Target: Periplasmic divalent cation tolerance protein, from Pseudomonadota: MHSQYIQLQVTVNDRKLAEQLIRALLQKRLIACGQCLPKMDSYYQWQGKIAIDEEYLLLLKTRRQHYQAAEQMIIKHHPYETPEIIATDIAVGHKAYLTWIQDET

Binder: a nanobody, numbered straight along the chain, starting design: QVQLQESGGGLVQAGGSLRLSCAVSGISADRLIAYWYRQAPGKQRELVAIIFNTGSTTYADSAKGRFTISRDNTKNTVYLQMDNLKPEDTAVYYCNAISRRTRYWGQGTQVTVSS

Backbone model:
């Protein structure tokens, strides 16, 4: 059984881009809440080598029905060829908070 | 790879205008997020303006209403139009951009505004 509520996880390499993405998604009511975590080191495979970059992780709360539209907006604003855009189910949550996500999206 | 080269700096009288250019090579300018920063002697580097790959723009408070960032895809160049220049705008201006996972910096161009 799939939750109606999901958290998207998106990585960007610029804080101003993070702010712009979150604001654009909120304005279209594609998410109810967005957090930009502090700068982090990302380790990943790139062209056969391990790369290390500083990035920001975005946590975005929304409903499953909005995933495709949110993904398209993120791709449009994102400078990466293959941006990290994934979603996890919110298995359980405070009912008032989940209702709020529904009301704001 | 992506390279940025600034030009258009120089000496200008207060109240005058300058147009800075940032020539982009290695990728189309419409695929990057471009920034102008400036650094005056003895001061921290500060953001002036941003143009996102979508064309949206953001300005620092000191630049609003006087400076305009823009992009010309046919010349693969990002611009900073600076109007009504003041002596406090004197600084080295740097072009910066994010392409894919890499941030690139230009070498800077000096802008000097005389009273």
């Amino acid at each position: 059984m799939h939750s109606q509520y999901i958290q998207l996880q998106v990585t960007v390499n610029d804080r101003k881009l993070a702010e712009q993405l979150i604001r654009a998604l909120l304005q279209k009511r594609l998410i109810a809440c967005g957090q930009c975590l502090p700068k982090m080191d990302s380790y990943y495979q790139w062209q056969g080598k391990i790369a290390i970059d500083e990035e920001y992780l975005l946590l975005l709360k929304t409903r499953r029905q909005h995933y495709q539209a949110a993904e398209q907006m993120i791709i449009k604003h994102h400078p990466y060829e293959t941006p990290e855009i994934i979603a996890t189910d919110i298995a359980v949550g405070h009912k008032a908070y989940l209702t709020w996500i529904q009301d704001e999206t | 790879q992506v390279q940025l080269q600034e030009s258009g700096g120089g000496l200008v009288q207060a109240g005058g205008s300058l147009r800075l250019s940032c020539a982009v090579s290695g990728i189309s300018a419409d695929r990057l997020i471009a920034y102008w920063y400036r650094q005056a002697p003895g001061k921290q580097r500060e953001l002036v303006a941003i143009i996102f790959n979508t064309g949206s723009t953001t300005y620092a408070d000191s630049a609003k209403g006087r400076f305009t960032i823009s992009r010309d895809n046919t010349k693969n160049t990002v611009y900073l139009q600076m109007d009504n220049l003041k002596p406090e705008d004197t600084a080295v201006y740097y072009c910066n951009a994010i392409s894919r996972r890499t941030r690139y910096w230009g070498q800077g161009t000096q802008v000097t505004v005389s009273s």

The structures and binding effects discussed here are all computed; none of them is a laboratory finding.

### Variant 1: Ser56Tyr

What happens to predicted binding with Ser56Tyr is that it goes down. The swap puts a large aromatic side chain in place of a small polar one in the binder's CDR2 loop. Neither the starting design nor this variant gets a modelled placement on the target that can be trusted, so there are no contacts to explain the drop. Ser56 stays, and the starting design remains the reference.

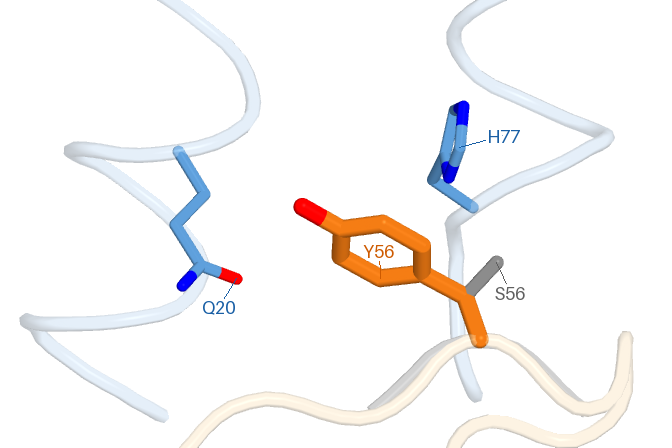
Close-up of Ser56Tyr, with the old side chain gray, the new one orange and target residues Gln20 and His77 blue; the old binder is laid onto the new pose. Here and below, any dashes link polar atoms that lie close in one sampled model; the text follows the consensus of the predictions, so the two can differ.

### Variant 2: Thr58Glu/Ile98Leu/Arg100Gly

When Thr58Glu/Ile98Leu/Arg100Gly is modelled, the complex with the target is predicted to be greatly stabilized. The reference had no dependable contacts at these positions. Now Glu58 in CDR2 forms a salt bridge with the target's Lys16, though it also sits near the like-charged Glu19. In CDR3, Leu98 packs against the target's Asn13 and Asp14, and the backbone of Gly100 hydrogen-bonds to Asn13. Opposite charge at Lys16 probably helps, but the three swaps came together and can't be credited separately. All three carry forward in the new reference.

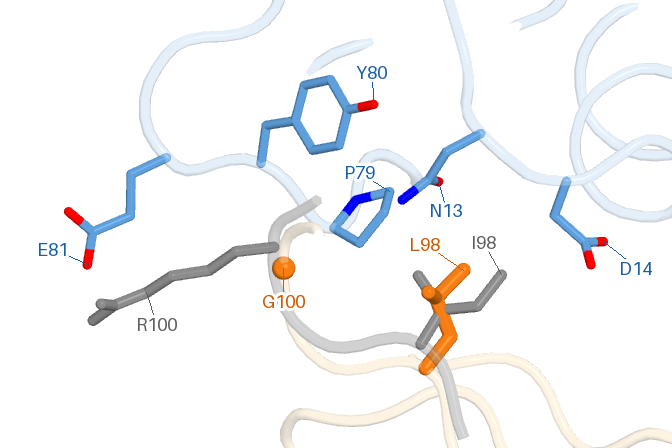
Close-up of Arg100Gly and Ile98Leu, with target residues Asn13, Asp14, Pro79, Tyr80 and Glu81.

### Variant 3: Thr54Ser

Thr54Ser on the binder: predicted binding is down vs. the reference. Thr54, in CDR2, packs against the target's Lys76 and His77. Ser54 keeps touching His77 and adds a hydrogen bond to it, but loses Lys76. Elsewhere, the binder's Ile33 picks up Pro79, and its Asn53 side chain hydrogen-bonds to the backbone of His78. Those gains don't rescue the prediction, perhaps because serine lacks threonine's methyl group and offers less to pack with. Thr54 stays.

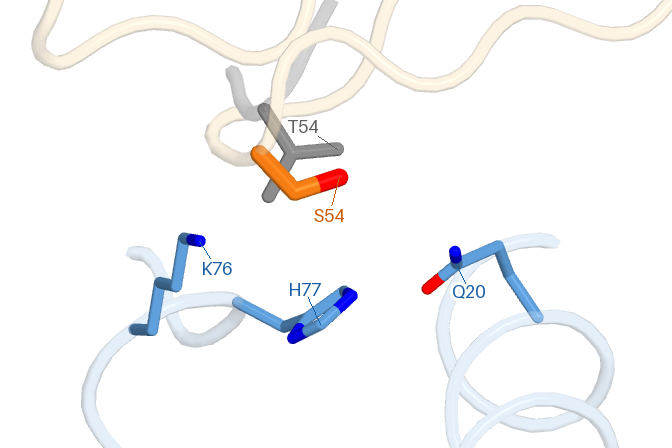
Close-up of Thr54Ser, with target residues Gln20, Lys76 and His77.

### Variant 4: Glu58Ile

Mutant: Glu58Ile; classification: predicted affinity-reducing. Glu58 holds the target's Lys16 through a salt bridge, at the price of sitting near Glu19. Ile58 gives up that charge pairing and makes only a slight contact with Gln20, while Ile33 gains packing on Pro79. The likely reason for the loss is simple: isoleucine has no charge to offer a lysine. Getting away from Glu19 doesn't seem to make up for it. The reference keeps Glu58.

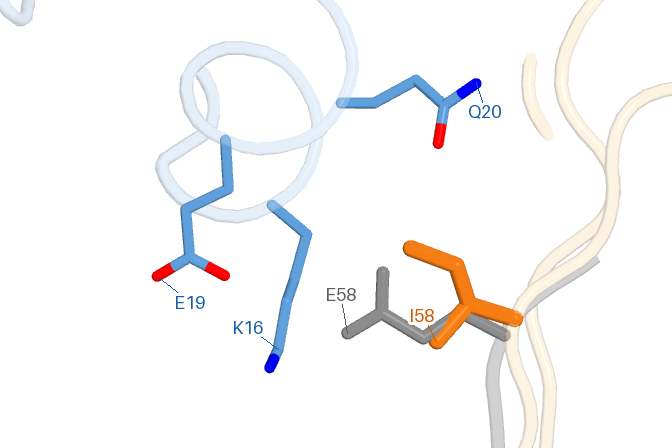
Close-up of Glu58Ile, with target residues Lys16, Glu19 and Gln20.

### Variant 5: Asn53Lys/Leu98Gly/Gly100Asp

Following Asn53Lys/Leu98Gly/Gly100Asp, this binder is predicted to bind the target far more weakly. In the reference, Asn53 lightly touches the target's Lys76, His77 and His78, Leu98 packs on Asn13 and Asp14, and Gly100 contributes a backbone hydrogen bond to Asn13. With the swaps, the model no longer settles on a reliable arrangement. Gly98 has no side chain to pack with, which may be part of it, but the three effects can't be separated. The reference is unchanged.

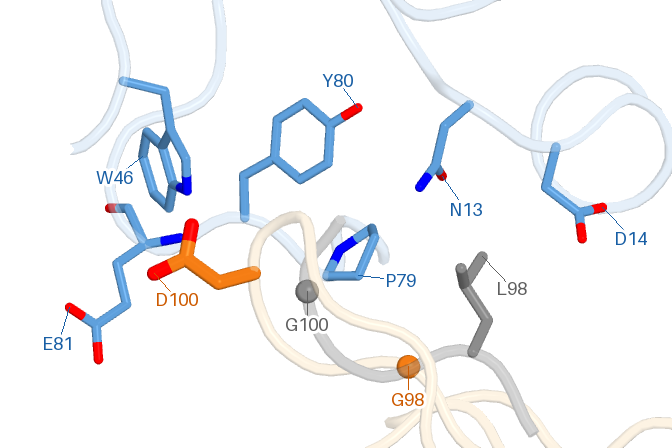
Close-up of Gly100Asp and Leu98Gly, with target residues Asn13, Asp14, Trp46, Pro79, Tyr80 and Glu81.

### Variant 6: Ser56Thr/Leu98Phe/Gly100Ala

Against the target, the Ser56Thr/Leu98Phe/Gly100Ala form is predicted to perform far worse than the reference. Ser56 had only a light contact with the target's Gln20. The CDR3 pair did more, with Leu98 against Asn13 and Asp14 and the Gly100 backbone bonded to Asn13. None of this survives in a dependable form. Phe98 is bulkier than leucine and may not fit the same spot, though either of the other swaps could be involved. All three original residues stay.

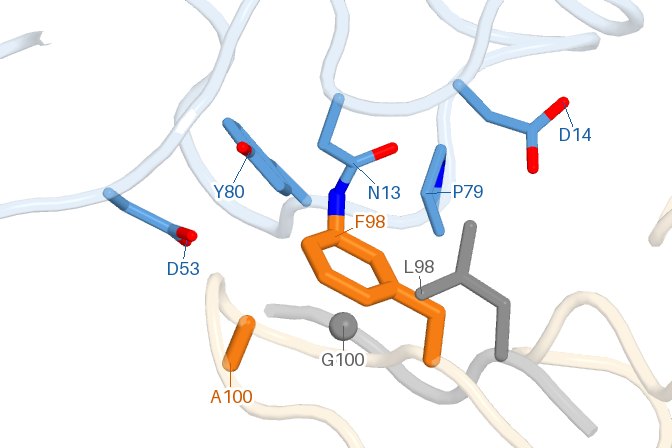
Close-up of Leu98Phe and Gly100Ala, with target residues Asn13, Asp14, Asp53, Pro79 and Tyr80.

### Variant 7: Phe52Met/Glu58His/Leu98Arg

What happens to predicted binding with Phe52Met/Glu58His/Leu98Arg is that it goes down sharply. Phe52, in CDR2, packs across the target's Lys16, Leu17 and Gln20, next to the Glu58 salt bridge to Lys16. Leu98 covers Asn13 and Asp14. The variant has no trustworthy placement, so its new contacts can't be read. One plausible contributor is that His58 lacks glutamate's negative charge for Lys16, but the combination doesn't single it out. The reference stands.

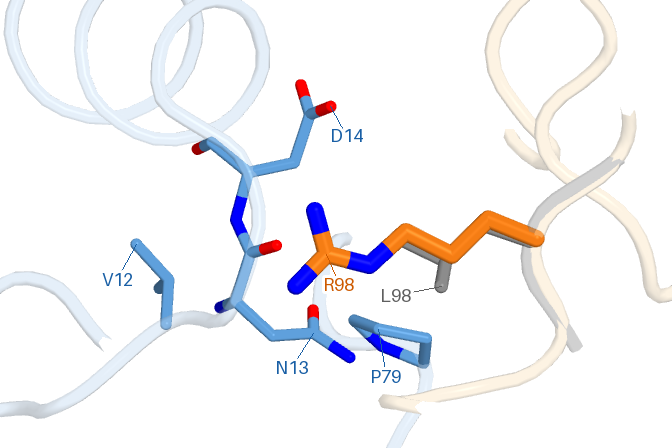
Close-up of Leu98Arg, laid onto the earlier design's pose, with target residues Val12, Asn13, Asp14 and Pro79.

### Variant 8: Asp30Ser

When Asp30Ser is modelled, the complex with the target is predicted to be essentially unaffected. Residue 30 lies in CDR1 and has no lasting contact with the target either as aspartate or as serine. Removing a charge there probably matters little because nothing on the target is close enough to respond to it. The swap isn't adopted, so Asp30 remains in the reference.

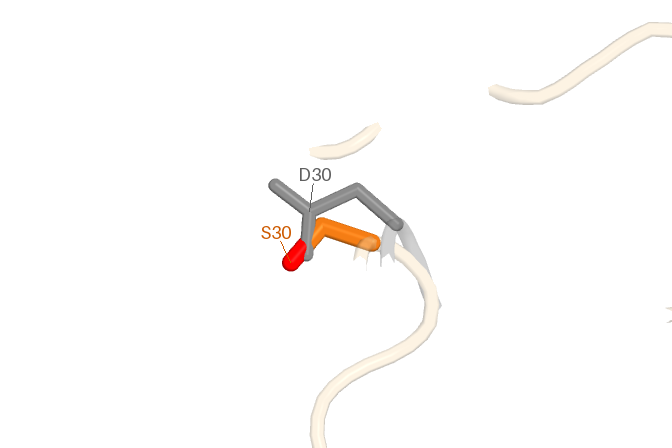
Close-up of Asp30Ser, where no target residue is close enough to be drawn.

### Variant 9: Leu32Tyr/Ile33Val/Asn53Thr

Leu32Tyr/Ile33Val/Asn53Thr on the binder: predicted binding is far down vs. the reference. Leu32 has no steady target contact to lose. Its CDR1 neighbor Ile33 packs against the target's Leu17, and Asn53 lightly touches Lys76, His77 and His78. After the swaps, no reliable binding arrangement is found. Val33 is smaller than isoleucine and may cover Leu17 less well, but that's only one candidate among three changes. None is kept.

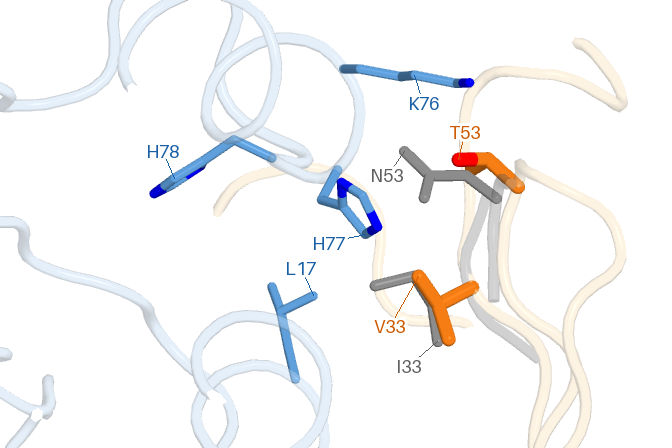
Close-up of Asn53Thr and Ile33Val, laid onto the earlier design's pose, with target residues Leu17, Lys76, His77 and His78.

### Variant 10: Leu98Val/Gly100Leu/Arg103Glu

Mutant: Leu98Val/Gly100Leu/Arg103Glu; classification: predicted affinity-reducing. Here the binder settles differently on the target. Val98 moves from Asn13 and Asp14 to Trp46 and Ala51. Leu100 packs on Asn13 and Asp53, with its backbone now hydrogen-bonded to Asp53. Arg103 had a salt bridge with Asp14, whereas Glu103 pairs with Lys49. Reversing the charge at 103 rules out the old Asp14 pairing, which may favor the shift. The new contacts look reasonable, yet the prediction is still worse, and the reference holds.

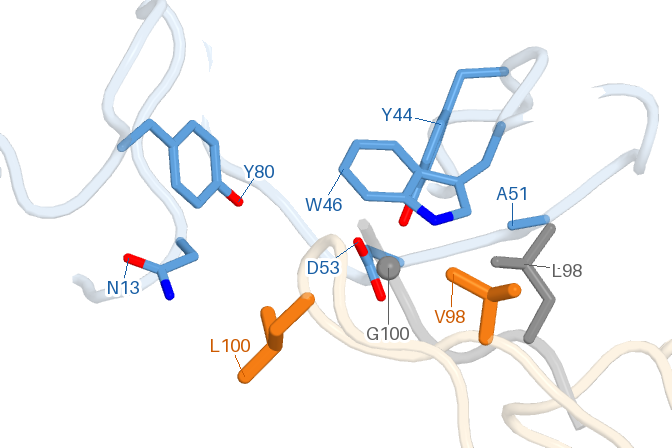
Close-up of Leu98Val and Gly100Leu, with the old binder laid onto the new pose and target residues Asn13, Tyr44, Trp46, Ala51, Asp53 and Tyr80.

### Variant 11: Phe52Arg/Asn53Thr/Gly100Val

Following Phe52Arg/Asn53Thr/Gly100Val, this binder is predicted to bind the target much more weakly. The reference has Phe52 on Lys16, Leu17 and Gln20, Asn53 brushing Lys76, His77 and His78, and the Gly100 backbone bonded to Asn13. The variant has no dependable pose. Arg52 would bring positive charge toward Lys16, a likely clash of like charges, but the other two swaps may contribute as well. Nothing carries forward.

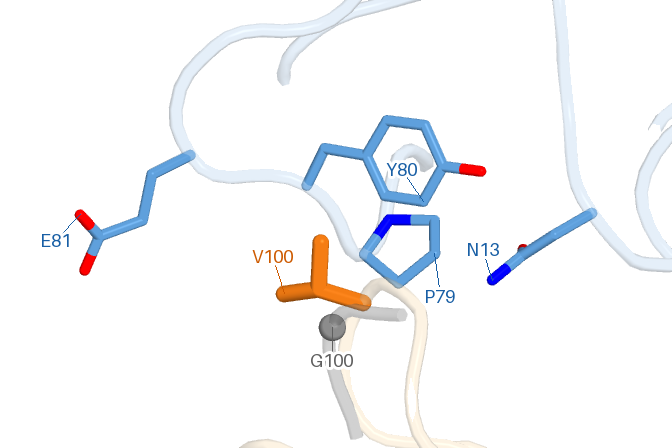
Close-up of Gly100Val, laid onto the earlier design's pose, with target residues Asn13, Pro79, Tyr80 and Glu81.

### Variant 12: Leu98Asp

Against the target, the Leu98Asp form is predicted to perform far worse than the reference. This swap stands alone, so the loss belongs to position 98. Leu98 packs on the target's Asn13 and Asp14, while the aspartate version gives no trustworthy placement. A negative side chain beside the target's own Asp14 is probably repelled. Leu98 stays.

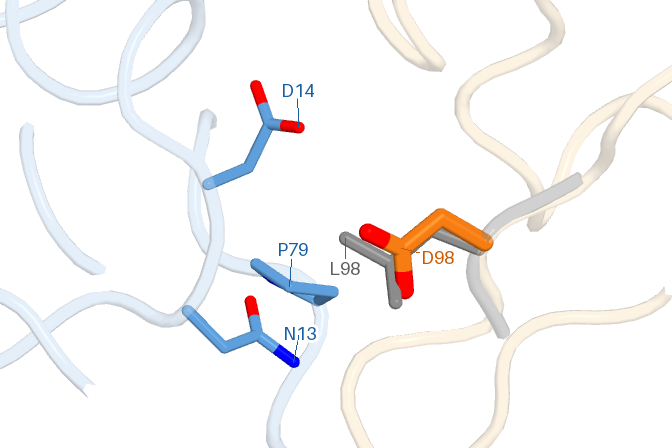
Close-up of Leu98Asp, laid onto the earlier design's pose, with target residues Asn13, Asp14 and Pro79.

### Variant 13: Tyr35Asn

What happens to predicted binding with Tyr35Asn is that it goes down by a wide margin. Tyr35, in CDR1, both hydrogen-bonds to and packs against the target's Asp14. With Asn35 the model loses any reliable arrangement. Asparagine is polar but much smaller and has no aromatic ring, so it probably can't do both jobs. As a single swap, it ties the loss to this position. Tyr35 stays.

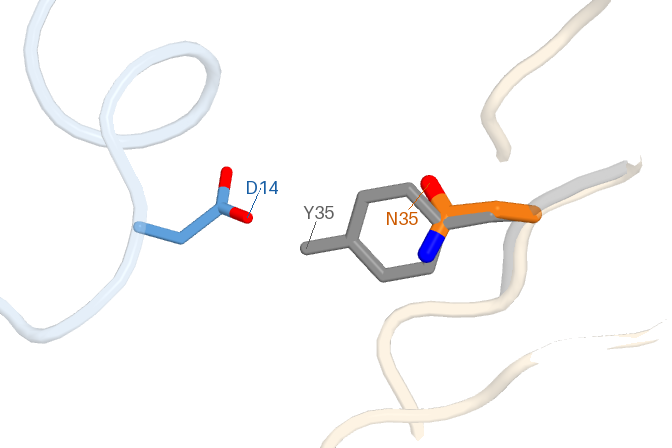
Close-up of Tyr35Asn, laid onto the earlier design's pose, with target residue Asp14.

### Variant 14: Ser56Arg/Arg101His/Arg103Gln

When Ser56Arg/Arg101His/Arg103Gln is modelled, the complex with the target is predicted to be strongly destabilized. Arg101, in CDR3, packs on the target's Tyr44 and Tyr80 and forms salt bridges with Asp53 and Glu55. Arg103 pairs with Asp14, and Ser56 lightly touches Gln20. No dependable contacts remain in the variant. Neutral Gln103 can't form a salt bridge with Asp14, which likely hurts, though the shares of the three swaps are unknown. The reference keeps both arginines and Ser56.

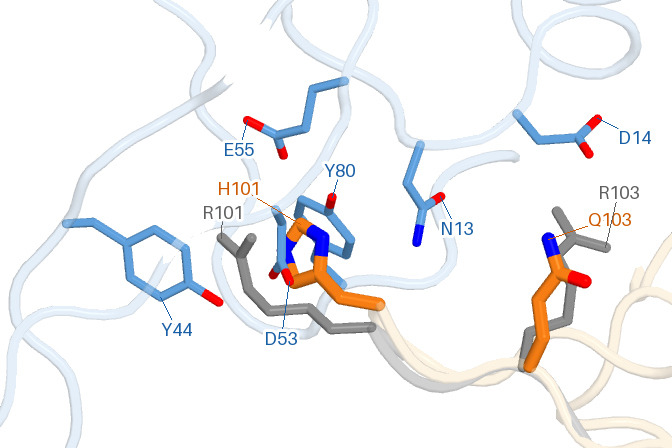
Close-up of Arg101His and Arg103Gln, laid onto the earlier design's pose, with target residues Asn13, Asp14, Tyr44, Asp53, Glu55 and Tyr80.

### Variant 15: Phe52Ser/Thr54Asp/Arg101Tyr

Phe52Ser/Thr54Asp/Arg101Tyr on the binder: predicted binding is far down vs. the reference. Three contact residues change at once: Phe52 on Lys16, Leu17 and Gln20, Thr54 on Lys76 and His77, and Arg101 on Tyr44, Tyr80, Asp53 and Glu55. The model can't place the result reliably. Tyr101 keeps some bulk but has no positive charge for the two acids, a probable but unisolated cause. The reference is unchanged.

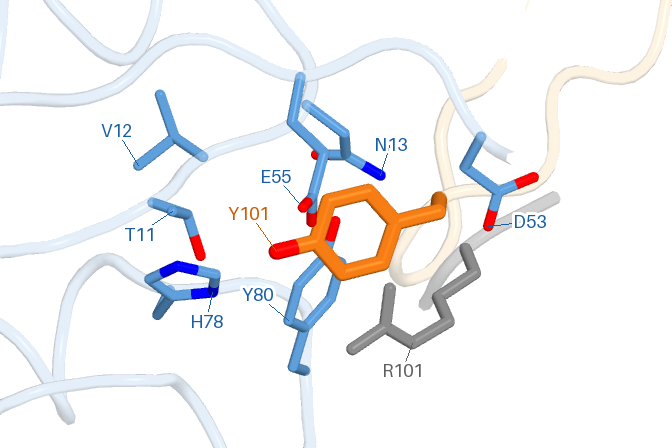
Close-up of Arg101Tyr, laid onto the earlier design's pose, with target residues Thr11, Val12, Asn13, Asp53, Glu55, His78 and Tyr80.

### Variant 16: Asn53Ile

Mutant: Asn53Ile; classification: strongly affinity-enhancing, as predicted. Asn53 made only light contact with the target's Lys76, His77 and His78. Ile53 instead packs against Pro79. A greasy side chain meeting a largely nonpolar proline is a sensible match, and probably worth more than the slight polar touches it replaces. Since this is a single swap, the gain belongs to position 53. Ile53 joins Glu58, Leu98 and Gly100 in the new reference.

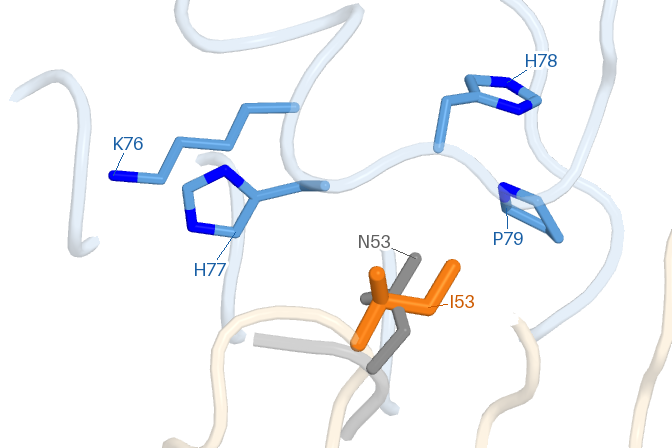
Close-up of Asn53Ile, with target residues Lys76, His77, His78 and Pro79.

### Variant 17: Ile50Gln

Following Ile50Gln, this binder is predicted to bind the target far more weakly. Ile50, in CDR2, packs on the target's Lys16, and Gln50 still does. What disappears is the neighboring salt bridge between Glu58 and Lys16. The polar glutamine may disturb how the lysine is held, but the contacts don't show why the loss is so large. Ile50 stays.

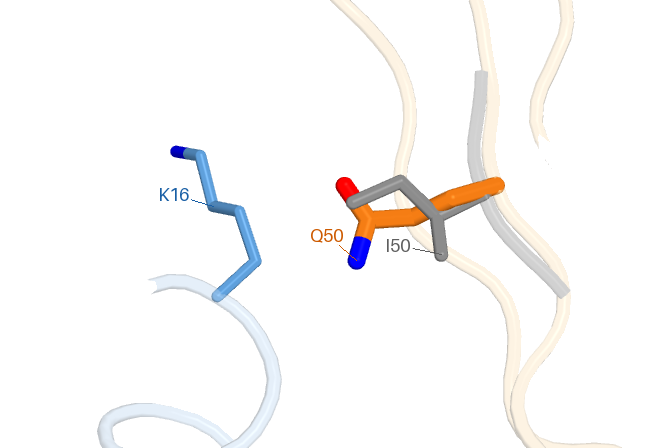
Close-up of Ile50Gln, with target residue Lys16.

### Variant 18: Phe52Pro/Ser56Asn/Arg103Phe

Against the target, the Phe52Pro/Ser56Asn/Arg103Phe form is predicted to perform far worse than the reference. In the current reference, Phe52 covers Lys16, Leu17 and Gln20, Ser56 hydrogen-bonds to Gln20, and Arg103 forms its salt bridge with Asp14. The variant has no reliable pose. Phe103 can't pair with an acid, which may account for some of the loss, but the swaps aren't separable. All three residues stay.

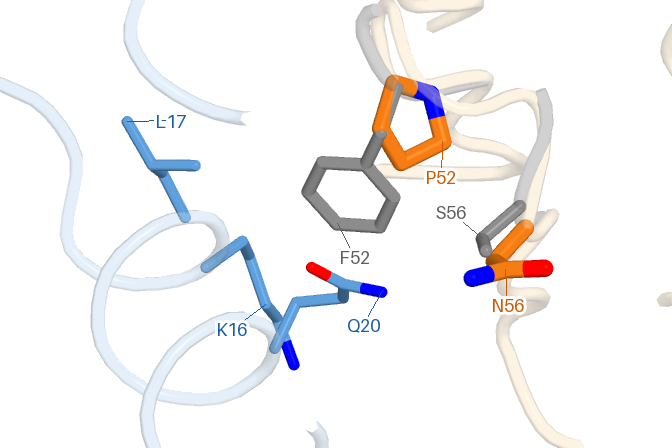
Close-up of Phe52Pro and Ser56Asn, laid onto the earlier design's pose, with target residues Lys16, Leu17 and Gln20.

### The best design and what this target wants

The best design overall is the reference from variant 16, predicted to bind far better than the start. It carries Asn53Ile, Thr58Glu, Ile98Leu and Arg100Gly: QVQLQESGGGLVQAGGSLRLSCAVSGISADRLIAYWYRQAPGKQRELVAIIFITGSTEYADSAKGRFTISRDNTKNTVYLQMDNLKPEDTAVYYCNALSGRTRYWGQGTQVTVSS

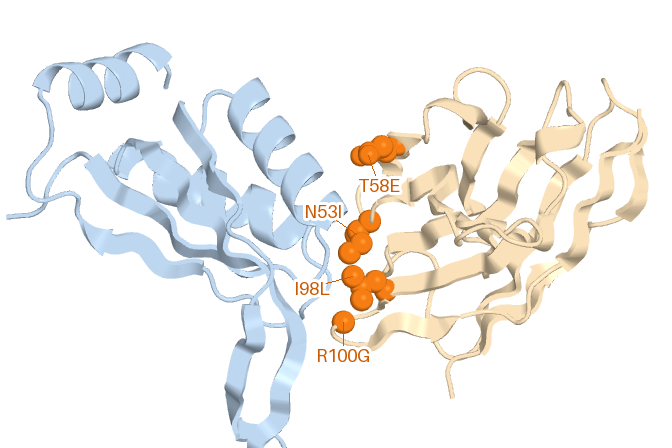
The whole final complex, with the target pale blue, the binder pale orange and the side chains that differ from the start shown as orange spheres.

The predictions favor a binder that treats this site as charged spots with greasy patches between them. Around the target's Lys16, they favor an acid at 58, with nonpolar Ile50 and aromatic Phe52 packed alongside. Losing the acid or making 50 polar lowers predicted binding in single swaps. Every replacement of Phe52 did badly too, but always in company.

Near the target's Asn13 and Asp14, the predictions favor leucine at 98 and tyrosine at 35, and single swaps speak against Asp98 and Asn35. Gly100 and Arg103 look worth keeping, as does Arg101 for Asp53 and Glu55, but their replacements were only tested in combinations.

By Lys76, His77 and Pro79, threonine at 54 is favored over serine, and a greasy isoleucine at 53 over asparagine. Small Ser56 is best left alone, since the larger side chains tried there never helped, though only tyrosine was tested by itself, and that was in the starting design. Position 30 seems free to vary.

What to avoid, on these predictions, is negative charge beside Asp14, loss of the acid facing Lys16, and polar swaps where the binder needs packing.